A helix surface rich in charged groups runs beside a strand with greasy side chains, and loops at the edges carry acids. A binder for this site has to satisfy both characters at once: bury the greasy patches without stranding a charge there, and pair each charge with its opposite. The target is a response regulator from Paenibacillus, one of the proteins that bacteria use to turn a sensed signal into a response. The binder is a nanobody.

Target sequence: MDTILVVTDDSEIQDVFHAYLRNEGYFVIKVADGLETLNLVKSISFELVILDIQMLRTDSIQACIKIWKMSDTPMVLIKDLSKKT
Starting nanobody sequence: QVQLVESGGGSVQAGGSLRLSCAASGSLFRYLTFGWFRQAPGKEREGVAALSAYYGNTYYADSVKGRFTVSLDNAKNTVYLQMNSLKPEDTALYYCAADGNVGRVSLDPSKYEYWGQGTQVTVSA

Co-folded model of the target and the binder:
């Protein structure tokens, strides 16, 4: 079963992507920490990484660069302009 | 895909103890968050305890805090619920649930994709 990583701290975004991707037959792992994404990519062979750029911090940006350099894994960047409470 | 199988249910007198087990299939065990839920006849399913396999953090419903302990054994891909000082109101069908969310523990059943079949716990007065 192909596995997709969704990286966002927004639980509603997590739920939307989970439902859609599960319906398409993927196993979905969700994480809220951009730095942990690097550890997960080292341990699991993902078919795709979906990354919410709104949650990225300076240290998370460096983790994303490392993932991009070390892996042929496709990455999709998303931006949610909605307000957070 | 994750399959969950609960075991360890049974009948016990009030004040007794039981340990429930939840065996999880698959190679992604340590990236899952687990929850224990229960449902008594005529009532809604309620969260009891949750645990992140990745971070080890836990969360408990107030009604079981101090009496129930959730734990895991990574080598056996198994999550446990130790239930002490059992009361008749703990009588329910107990479910193990899991989700591919790293670190976010929750007692909300809508946050869990994978469910076991349940194991019955009966506590007599």
């Amino acid at each position: 079963m192909d596995t997709i990583l969704v990286v966002t701290d927004d639980s509603e975004i997590q739920d939307v992507f989970h439902a859609y991707l599960r319906n398409e037959g993927y196993f979905v792992i969700k994480v809220a920490d951009g730095l942990e994404t690097l550890n997960l990519v080292k341990s699991i062979s993902f078919e795709l990484v979906i990354l919410d750029i709104q949650m990225l911090r300076t240290d998370s940006i460096q983790a994303c660069i490392k993932i991009w350099k070390m892996s042929d894994t496709p990455m999709v960047l998303i931006k949610d302009l909605s307000k957070k409470t | 895909q994750v399959q969950l199988v609960e075991s360890g249910g049974g009948s016990v007198q009030a004040g007794g103890s039981l340990r429930l087990s939840c065996a999880a299939s698959g190679s992604l065990f340590r990236y899952l968050t687990f929850g224990w839920f229960r449902q008594a006849p005529g009532k809604e399913r309620e969260g009891v305890a949750a645990l992140s396999a990745y971070y080890g953090n836990t969360y408990y419903a107030d009604s079981v805090k101090g009496r129930f302990t959730v734990s895991l054994d990574n080598a056996k891909n198994t999550v446990y619920l130790q239930m002490n000082s059992l009361k008749p109101e703990d009588t329910a069908l107990y479910y193990c649930a899991a989700d591919g969310n790293v670190g976010r523990v929750s007692l909300d059943p809508s946050k869990y994709e994978y469910w076991g079949q349940g194991t019955q716990v009966t506590v007599s007065a």

Numbering simply runs along each chain as shown, not by an antibody scheme. The structures are computed models, and the direction of every binding change is likewise a computational prediction that no measurement has confirmed.

On the target, F27, I29, V31, L40 and I44 supply the greasy surface; K30 and R22 are positive; D9, D15, D33 and E36 are negative. In the starting model, the binder's third loop (CDR3) does most of the work. Its D99 and K111 form salt bridges with the target's K30 and D15, its E113 pairs with R22, and its G100 and V102 bond backbone to backbone with K30. From CDR1, L28 and Y31 reach greasy residues, while Y54 in CDR2 meets E36.

Each mutant below is compared with the working design, the best so far. Its swaps are kept only if it is predicted to bind better; otherwise the working design stays as it was. Try to guess each answer before reading it.

Mutant 1: L28V and R104L

What happens when CDR1 trades leucine for the smaller valine, and CDR3 trades a positive arginine for a greasy leucine?

Result: Predicted affinity decreases sharply. In the working design, L28 touches the target's F27 and I44, and R104 hydrogen-bonds to Q14. The model places neither new side chain reliably. Lost greasy bulk and a lost polar partner could both contribute, but the pair cannot be separated here.

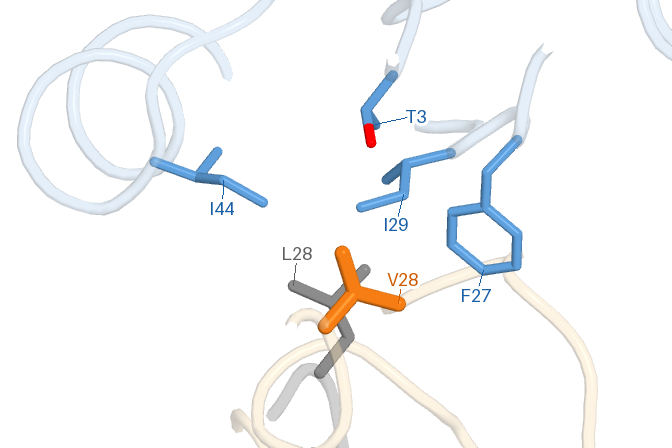
L28V close up, with the old side chain gray, the new one orange, and the target's T3, F27, I29 and I44 blue. These views use one predicted model apiece and draw its polar contacts as dashes; a bond that most other predictions lack is treated as absent in the text.

Mutant 2: Y55N and G100N

Can asparagine serve at both a CDR2 tyrosine and a CDR3 glycine?

Result: Computed binding stays about level, so neither swap is kept. Y55 only grazes the target's D33 and E36, and N55 has no lasting contact. N100 keeps the backbone bonding to K30 and adds contact with I29, while the binder's Y114 loses its contact with F27. These small gains and losses may offset one another.

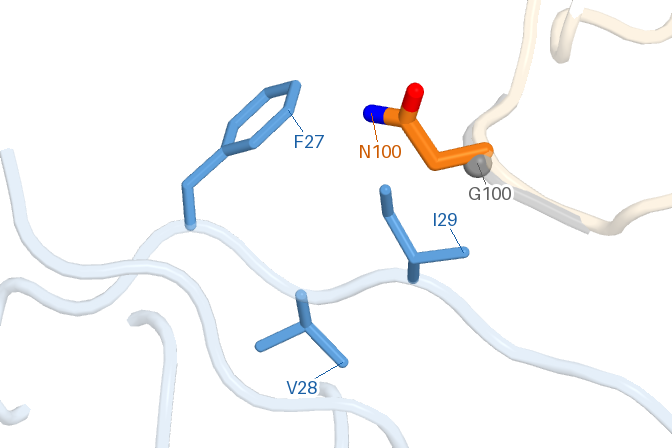
G100N close up, beside the target's F27, V28 and I29.

Mutant 3: V102E and Y114F

In CDR3, how does the interface take a negative charge in place of V102, along with the removal of a hydroxyl from Y114?

Result: This mutant comes out behind in the prediction. V102 rests against the target's V31 and L40 and bonds to K30 through its backbone; Y114 touches F27. Neither replacement has a dependable modelled position. A charged glutamate probably suits the greasy V31 and L40 poorly, though the share owed to Y114F is unknown.

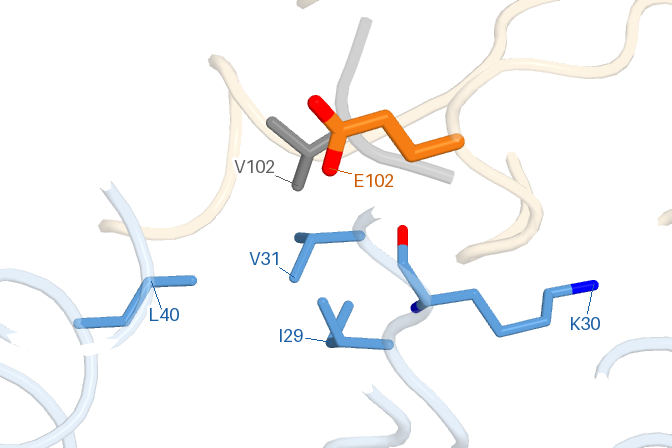
V102E close up, beside the target's I29, K30, V31 and L40.

Mutant 4: G100F

What does a large aromatic ring do at CDR3 position 100, where glycine has no side chain to offer?

Result: The swap is expected to enhance affinity, and F100 joins the working design. The backbone bonding to the target's K30 survives, and the new ring covers F27 and I29. Y114 gives up its own contact with F27. The likely reason for the gain is added greasy contact where there was none.

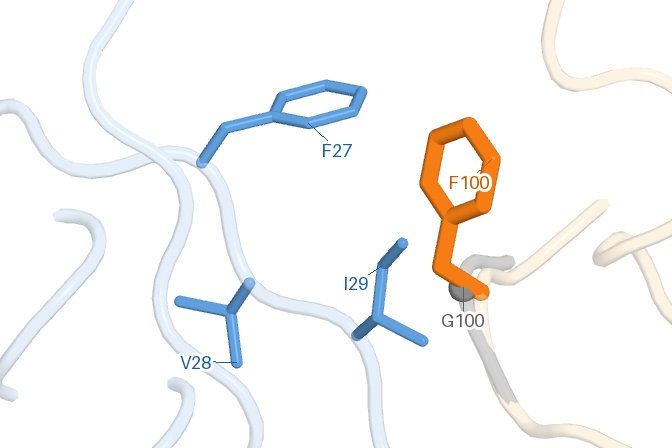
G100F close up, beside the target's F27, V28 and I29.

Mutant 5: E113Y

Can an aromatic side chain in CDR3 stand in for the negative charge of E113?

Result: Computed binding goes down. E113 forms a salt bridge with the target's R22 and hydrogen-bonds to H18. Y113 still lies against both residues and hydrogen-bonds to R22, but it is neutral. Losing the charge pair is the probable cost, since contact itself remains.

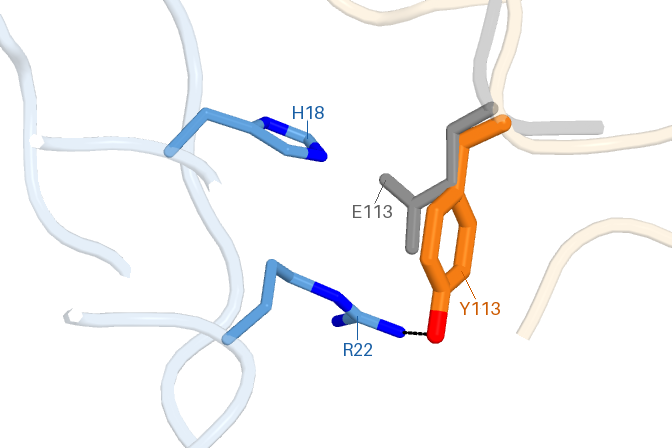
E113Y close up, beside the target's H18 and R22.

Mutant 6: Y55L

Does it matter whether CDR2 position 55 is tyrosine or the smaller, fully greasy leucine?

Result: Hardly at all; predicted affinity is essentially unchanged, and Y55 stays. Both side chains rest against the target's E36. Neither carries a charge to pair with that acid, which may be why they score alike.

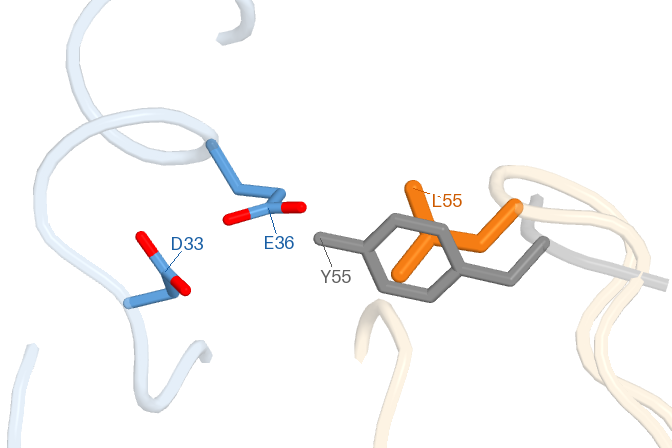
Y55L close up, beside the target's D33 and E36.

Mutant 7: L28I and F100L

What if leucine becomes isoleucine in CDR1 while the ring at position 100 becomes leucine?

Result: A large drop in affinity is predicted. Beforehand, L28 touches the target's I44, and F100 covers F27 and I29 while its backbone bonds to K30. Neither new side chain is placed with confidence. Both swaps keep greasy character, so greasiness alone seems not to be enough, but this mutant cannot say which change costs more.

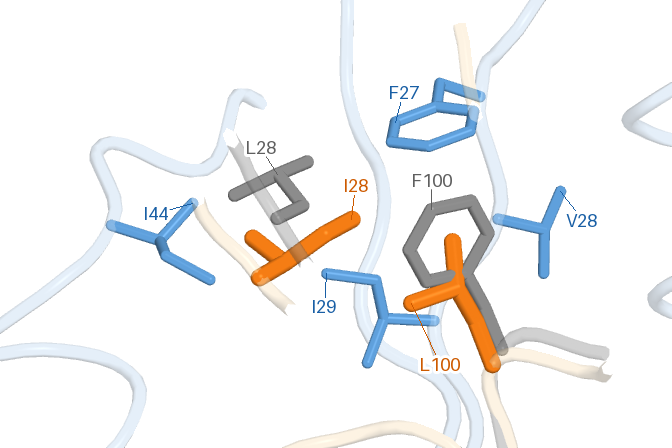
L28I and F100L close up, beside the target's F27, V28, I29 and I44.

Mutant 8: R104D

How does CDR3 position 104 respond when its charge flips from positive to negative?

Result: The swap is expected to reduce affinity. R104's side chain hydrogen-bonds to the backbone of the target's D9, whereas D104 holds no stable contact. An acid placed near the acidic D9 is likely to be unwelcome.

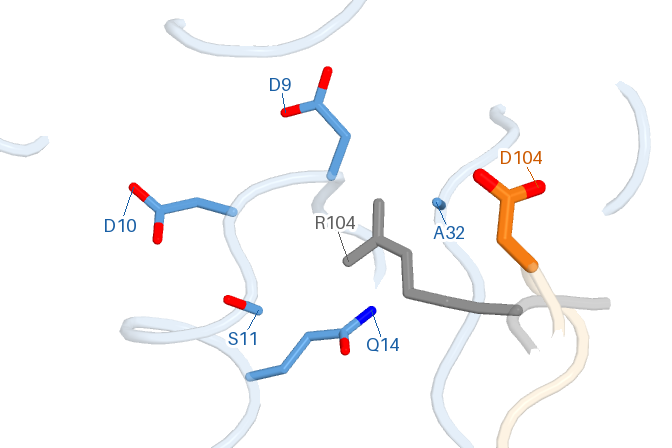
R104D close up, beside the target's D9, D10, S11, Q14 and A32.

Mutant 9: N101Q

Asparagine and glutamine carry the same amide group, but glutamine is longer. Does that matter in CDR3?

Result: It does in the model: the mutant comes out ahead in the prediction, and Q101 enters the working design. Both side chains hydrogen-bond to the target's Q14 and lie against K30. The listed contacts are the same, so they do not explain the gain; better reach is only a guess.

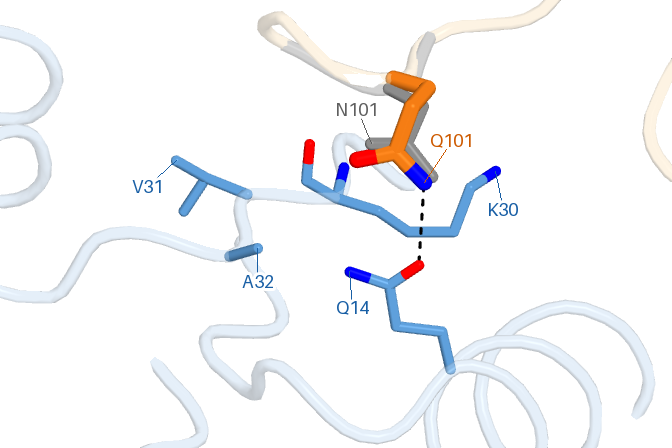
N101Q close up, beside the target's Q14, K30, V31 and A32.

Mutant 10: Y31D

In CDR1, can a small, charged aspartate replace the aromatic Y31?

Result: Computed binding falls a long way. Y31 lies against the target's L40 and I44, while D31 has no trustworthy position in the model. A negative charge is probably a poor partner for two greasy side chains.

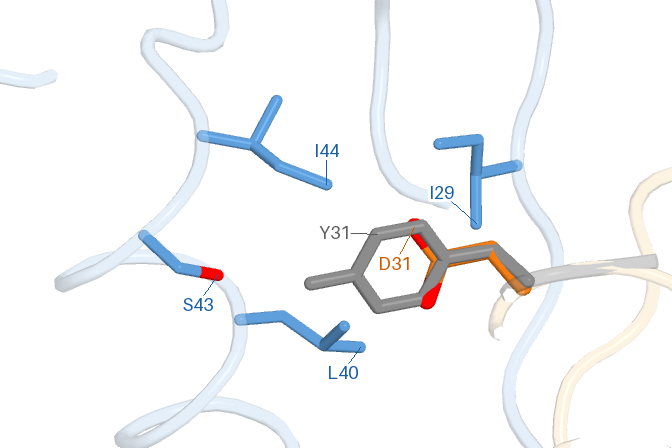
Y31D close up, beside the target's I29, L40, S43 and I44.

Mutant 11: F100R

Position 100 now holds phenylalanine. Would a long, positive arginine do as well?

Result: Predicted affinity drops heavily. F100 covers the target's I29, and its backbone bonds to K30; R100 cannot be placed reliably. An added positive charge close to K30, in exchange for a greasy ring, plausibly hurts.

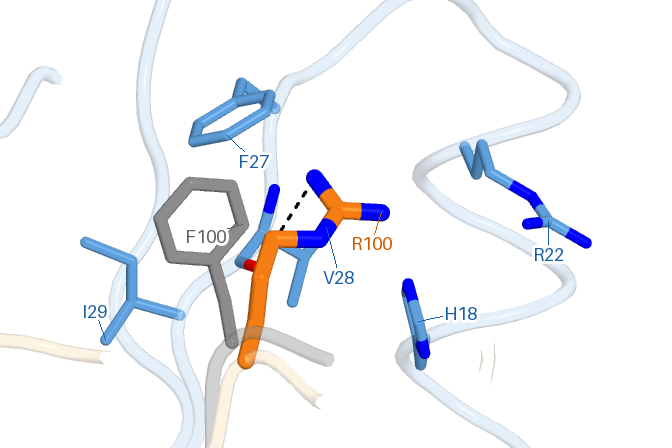
F100R close up, beside the target's H18, R22, F27, V28 and I29.

Mutant 12: Q101D

With K30 close by, does a negative aspartate improve on Q101?

Result: No; the model ranks this mutant behind the working design. Q101 hydrogen-bonds to the target's Q14 and lies against K30, but D101 merely grazes both. One backbone hydrogen bond from F100 to K30 also disappears. Aspartate is shorter than glutamine, so lost reach may outweigh any attraction to the lysine.

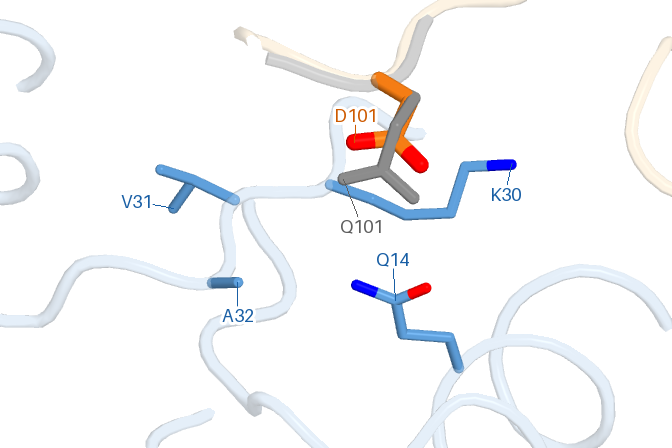
Q101D close up, beside the target's Q14, K30, V31 and A32.

Mutant 13: R104P

What if R104 gives way to proline, which is compact, uncharged and rigid?

Result: This swap, too, is expected to reduce affinity. R104 bonds to the backbone of the target's D9 and to Q14, and P104 keeps no steady contact. Elsewhere, F100 loses a backbone bond to K30, and V102 loses touch with L40. Proline's side chain cannot hydrogen-bond, which fits the loss.

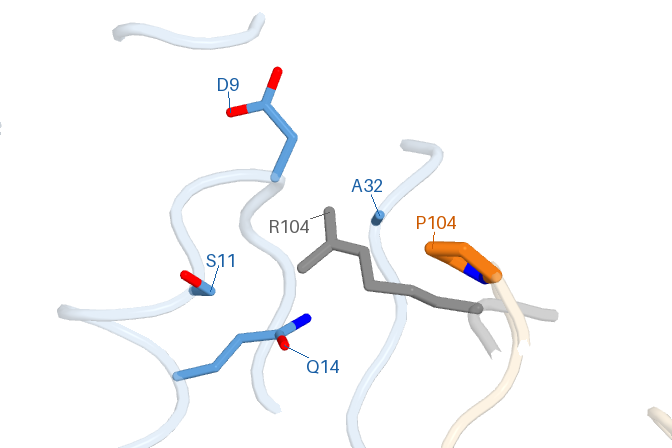
R104P close up, beside the target's D9, S11, Q14 and A32.

Mutant 14: Y54F and E113Q

How much do two polar details matter: the hydroxyl of Y54 in CDR2 and the charge of E113 in CDR3?

Result: Together, a great deal; the computed loss is large. Y54 hydrogen-bonds to the target's E36, and E113 bonds to H18 and pairs with R22. Neither replacement is confidently placed. Glutamine is close to glutamate in size but neutral, so the missing charge is a reasonable suspect, though Y54F may contribute.

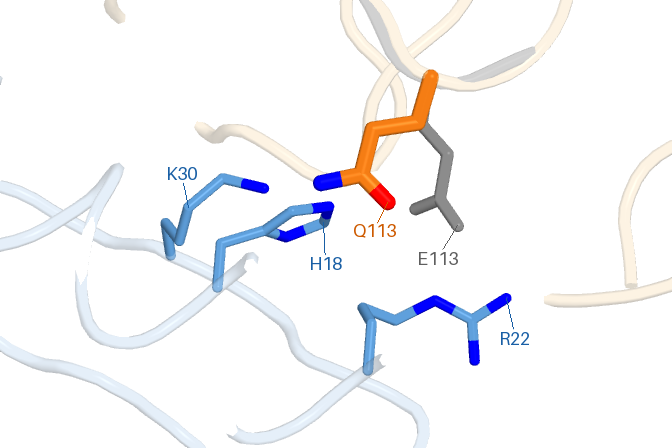
E113Q close up, laid onto the earlier design's pose, beside the target's H18, R22 and K30.

Mutant 15: E113V

What if position 113 becomes small and greasy, with nothing else changed?

Result: Predicted affinity again falls by a wide margin. The working design's E113 bonds to the target's H18 and forms a salt bridge with R22. V113 has no reliable modelled position, and valine can offer neither interaction through its side chain.

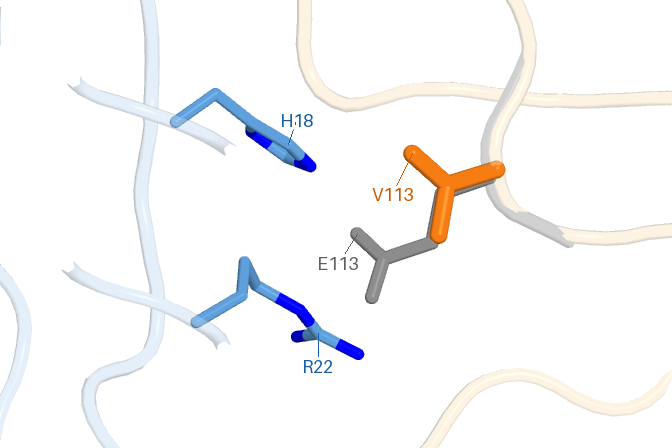
E113V close up, beside the target's H18 and R22.

Mutant 16: L28I

Leucine and isoleucine have the same atoms, branched differently. Does CDR1 notice when this swap is made alone?

Result: Yes, computed binding goes down. L28 rests on the target's I44, while I28 just brushes F27. With size and greasiness nearly equal, the difference in shape is the likely cause.

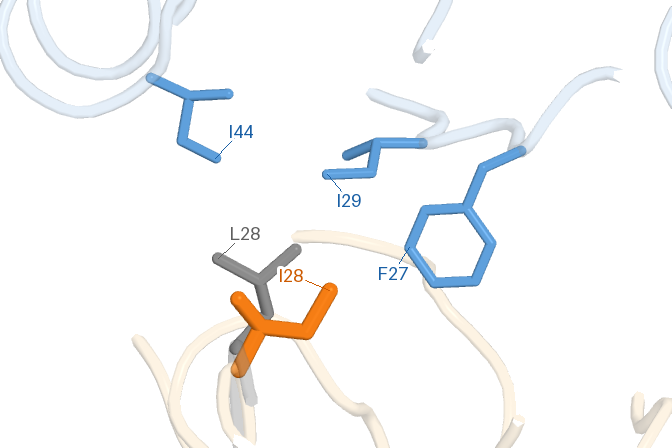
L28I close up, beside the target's F27, I29 and I44.

Mutant 17: Y54S and Y55R

Two neighboring CDR2 tyrosines change together, one to small serine and one to positive arginine. What does the acidic D33 and E36 corner make of them?

Result: The pair is expected to enhance affinity, and both swaps are kept. Y54's hydrogen bond to the target's E36 shrinks to a light touch from S54. In exchange, R55 forms salt bridges with D33 and E36, which Y55 only grazed, and V102 gains contact with E36. Opposite charges meeting is the probable benefit, but Y54S was not tested alone.

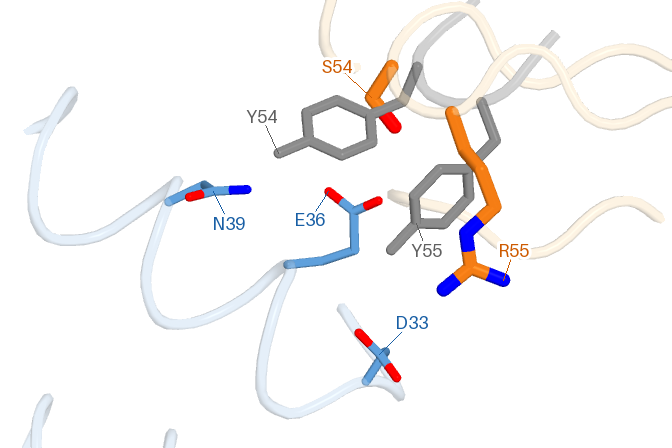
Y54S and Y55R close up, beside the target's D33, E36 and N39.

Mutant 18: A53V

Can a slightly bulkier side chain slip in at CDR2 position 53, next to the new pair?

Result: The mutant comes out behind in the prediction. Neither A53 nor V53 touches the target steadily, but R55 loses its salt bridge with E36. The extra bulk may disturb its neighbors; the contacts offer no firmer explanation.

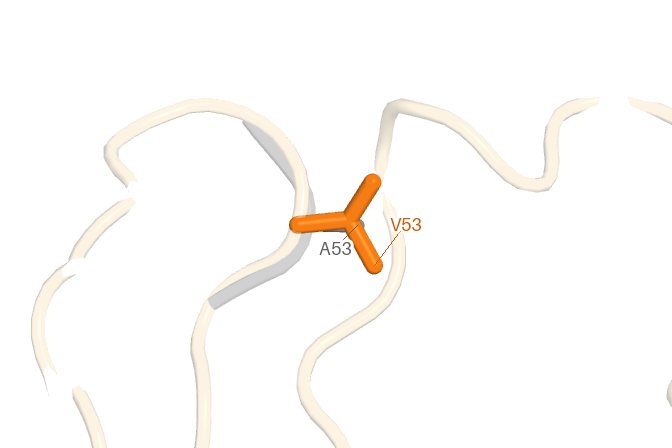
A53V close up, where no target residue is near enough to be drawn.

The overall best is therefore the working design after Y54S and Y55R. It carries four swaps from the start: Y54S, Y55R, G100F and N101Q. Its predicted affinity is far above the starting design's, although its modelled interface earns only moderate confidence.

Final nanobody sequence: QVQLVESGGGSVQAGGSLRLSCAASGSLFRYLTFGWFRQAPGKEREGVAALSASRGNTYYADSVKGRFTVSLDNAKNTVYLQMNSLKPEDTALYYCAADFQVGRVSLDPSKYEYWGQGTQVTVSA

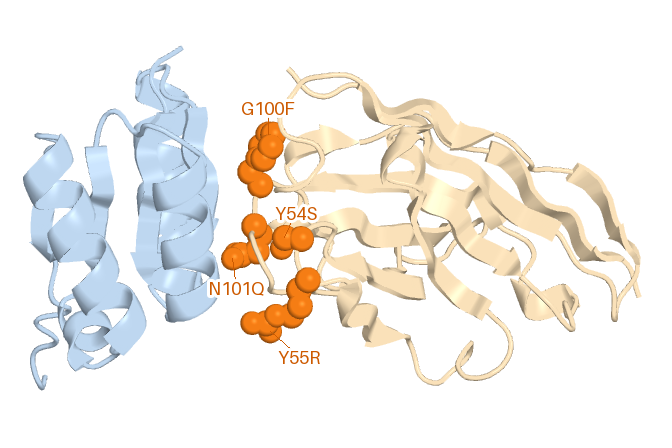
The whole final complex, with the target pale blue, the binder pale orange, and the side chains that differ from the start shown as orange spheres.

What this target wants from a binder

The predictions favor a CDR3 that follows K30 with its backbone while its side chains divide the labor. At position 100, they favor a phenylalanine over F27 and I29: glycine ranks lower and arginine much lower, while leucine was tried only alongside L28I. At 101, a long neutral amide is preferred near Q14 and K30, ahead of both asparagine and aspartate. At 102, valine suits V31 and L40; glutamate fared worse, but only together with Y114F.

Charges need their opposites. Position 113 should stay glutamate, facing R22 and H18: tyrosine and valine each cost predicted affinity, and glutamine did so in company with Y54F. Arginine at 104 serves D9 and Q14 better than aspartate or proline. In CDR2, arginine at 55 answers D33 and E36, with its gain shared with Y54S. D99 and K111 also form salt bridges, with K30 and D15, but were never varied.

In CDR1, the predictions favor leucine at 28, where even isoleucine falls short, and tyrosine at 31 rather than aspartate against L40 and I44.

What to avoid, then, is a charge set against the greasy patch, a neutral side chain facing R22 at position 113, and added bulk at position 53. Contact alone is a poor guide: tyrosine at 113 touched the same residues as glutamate and still ranked lower.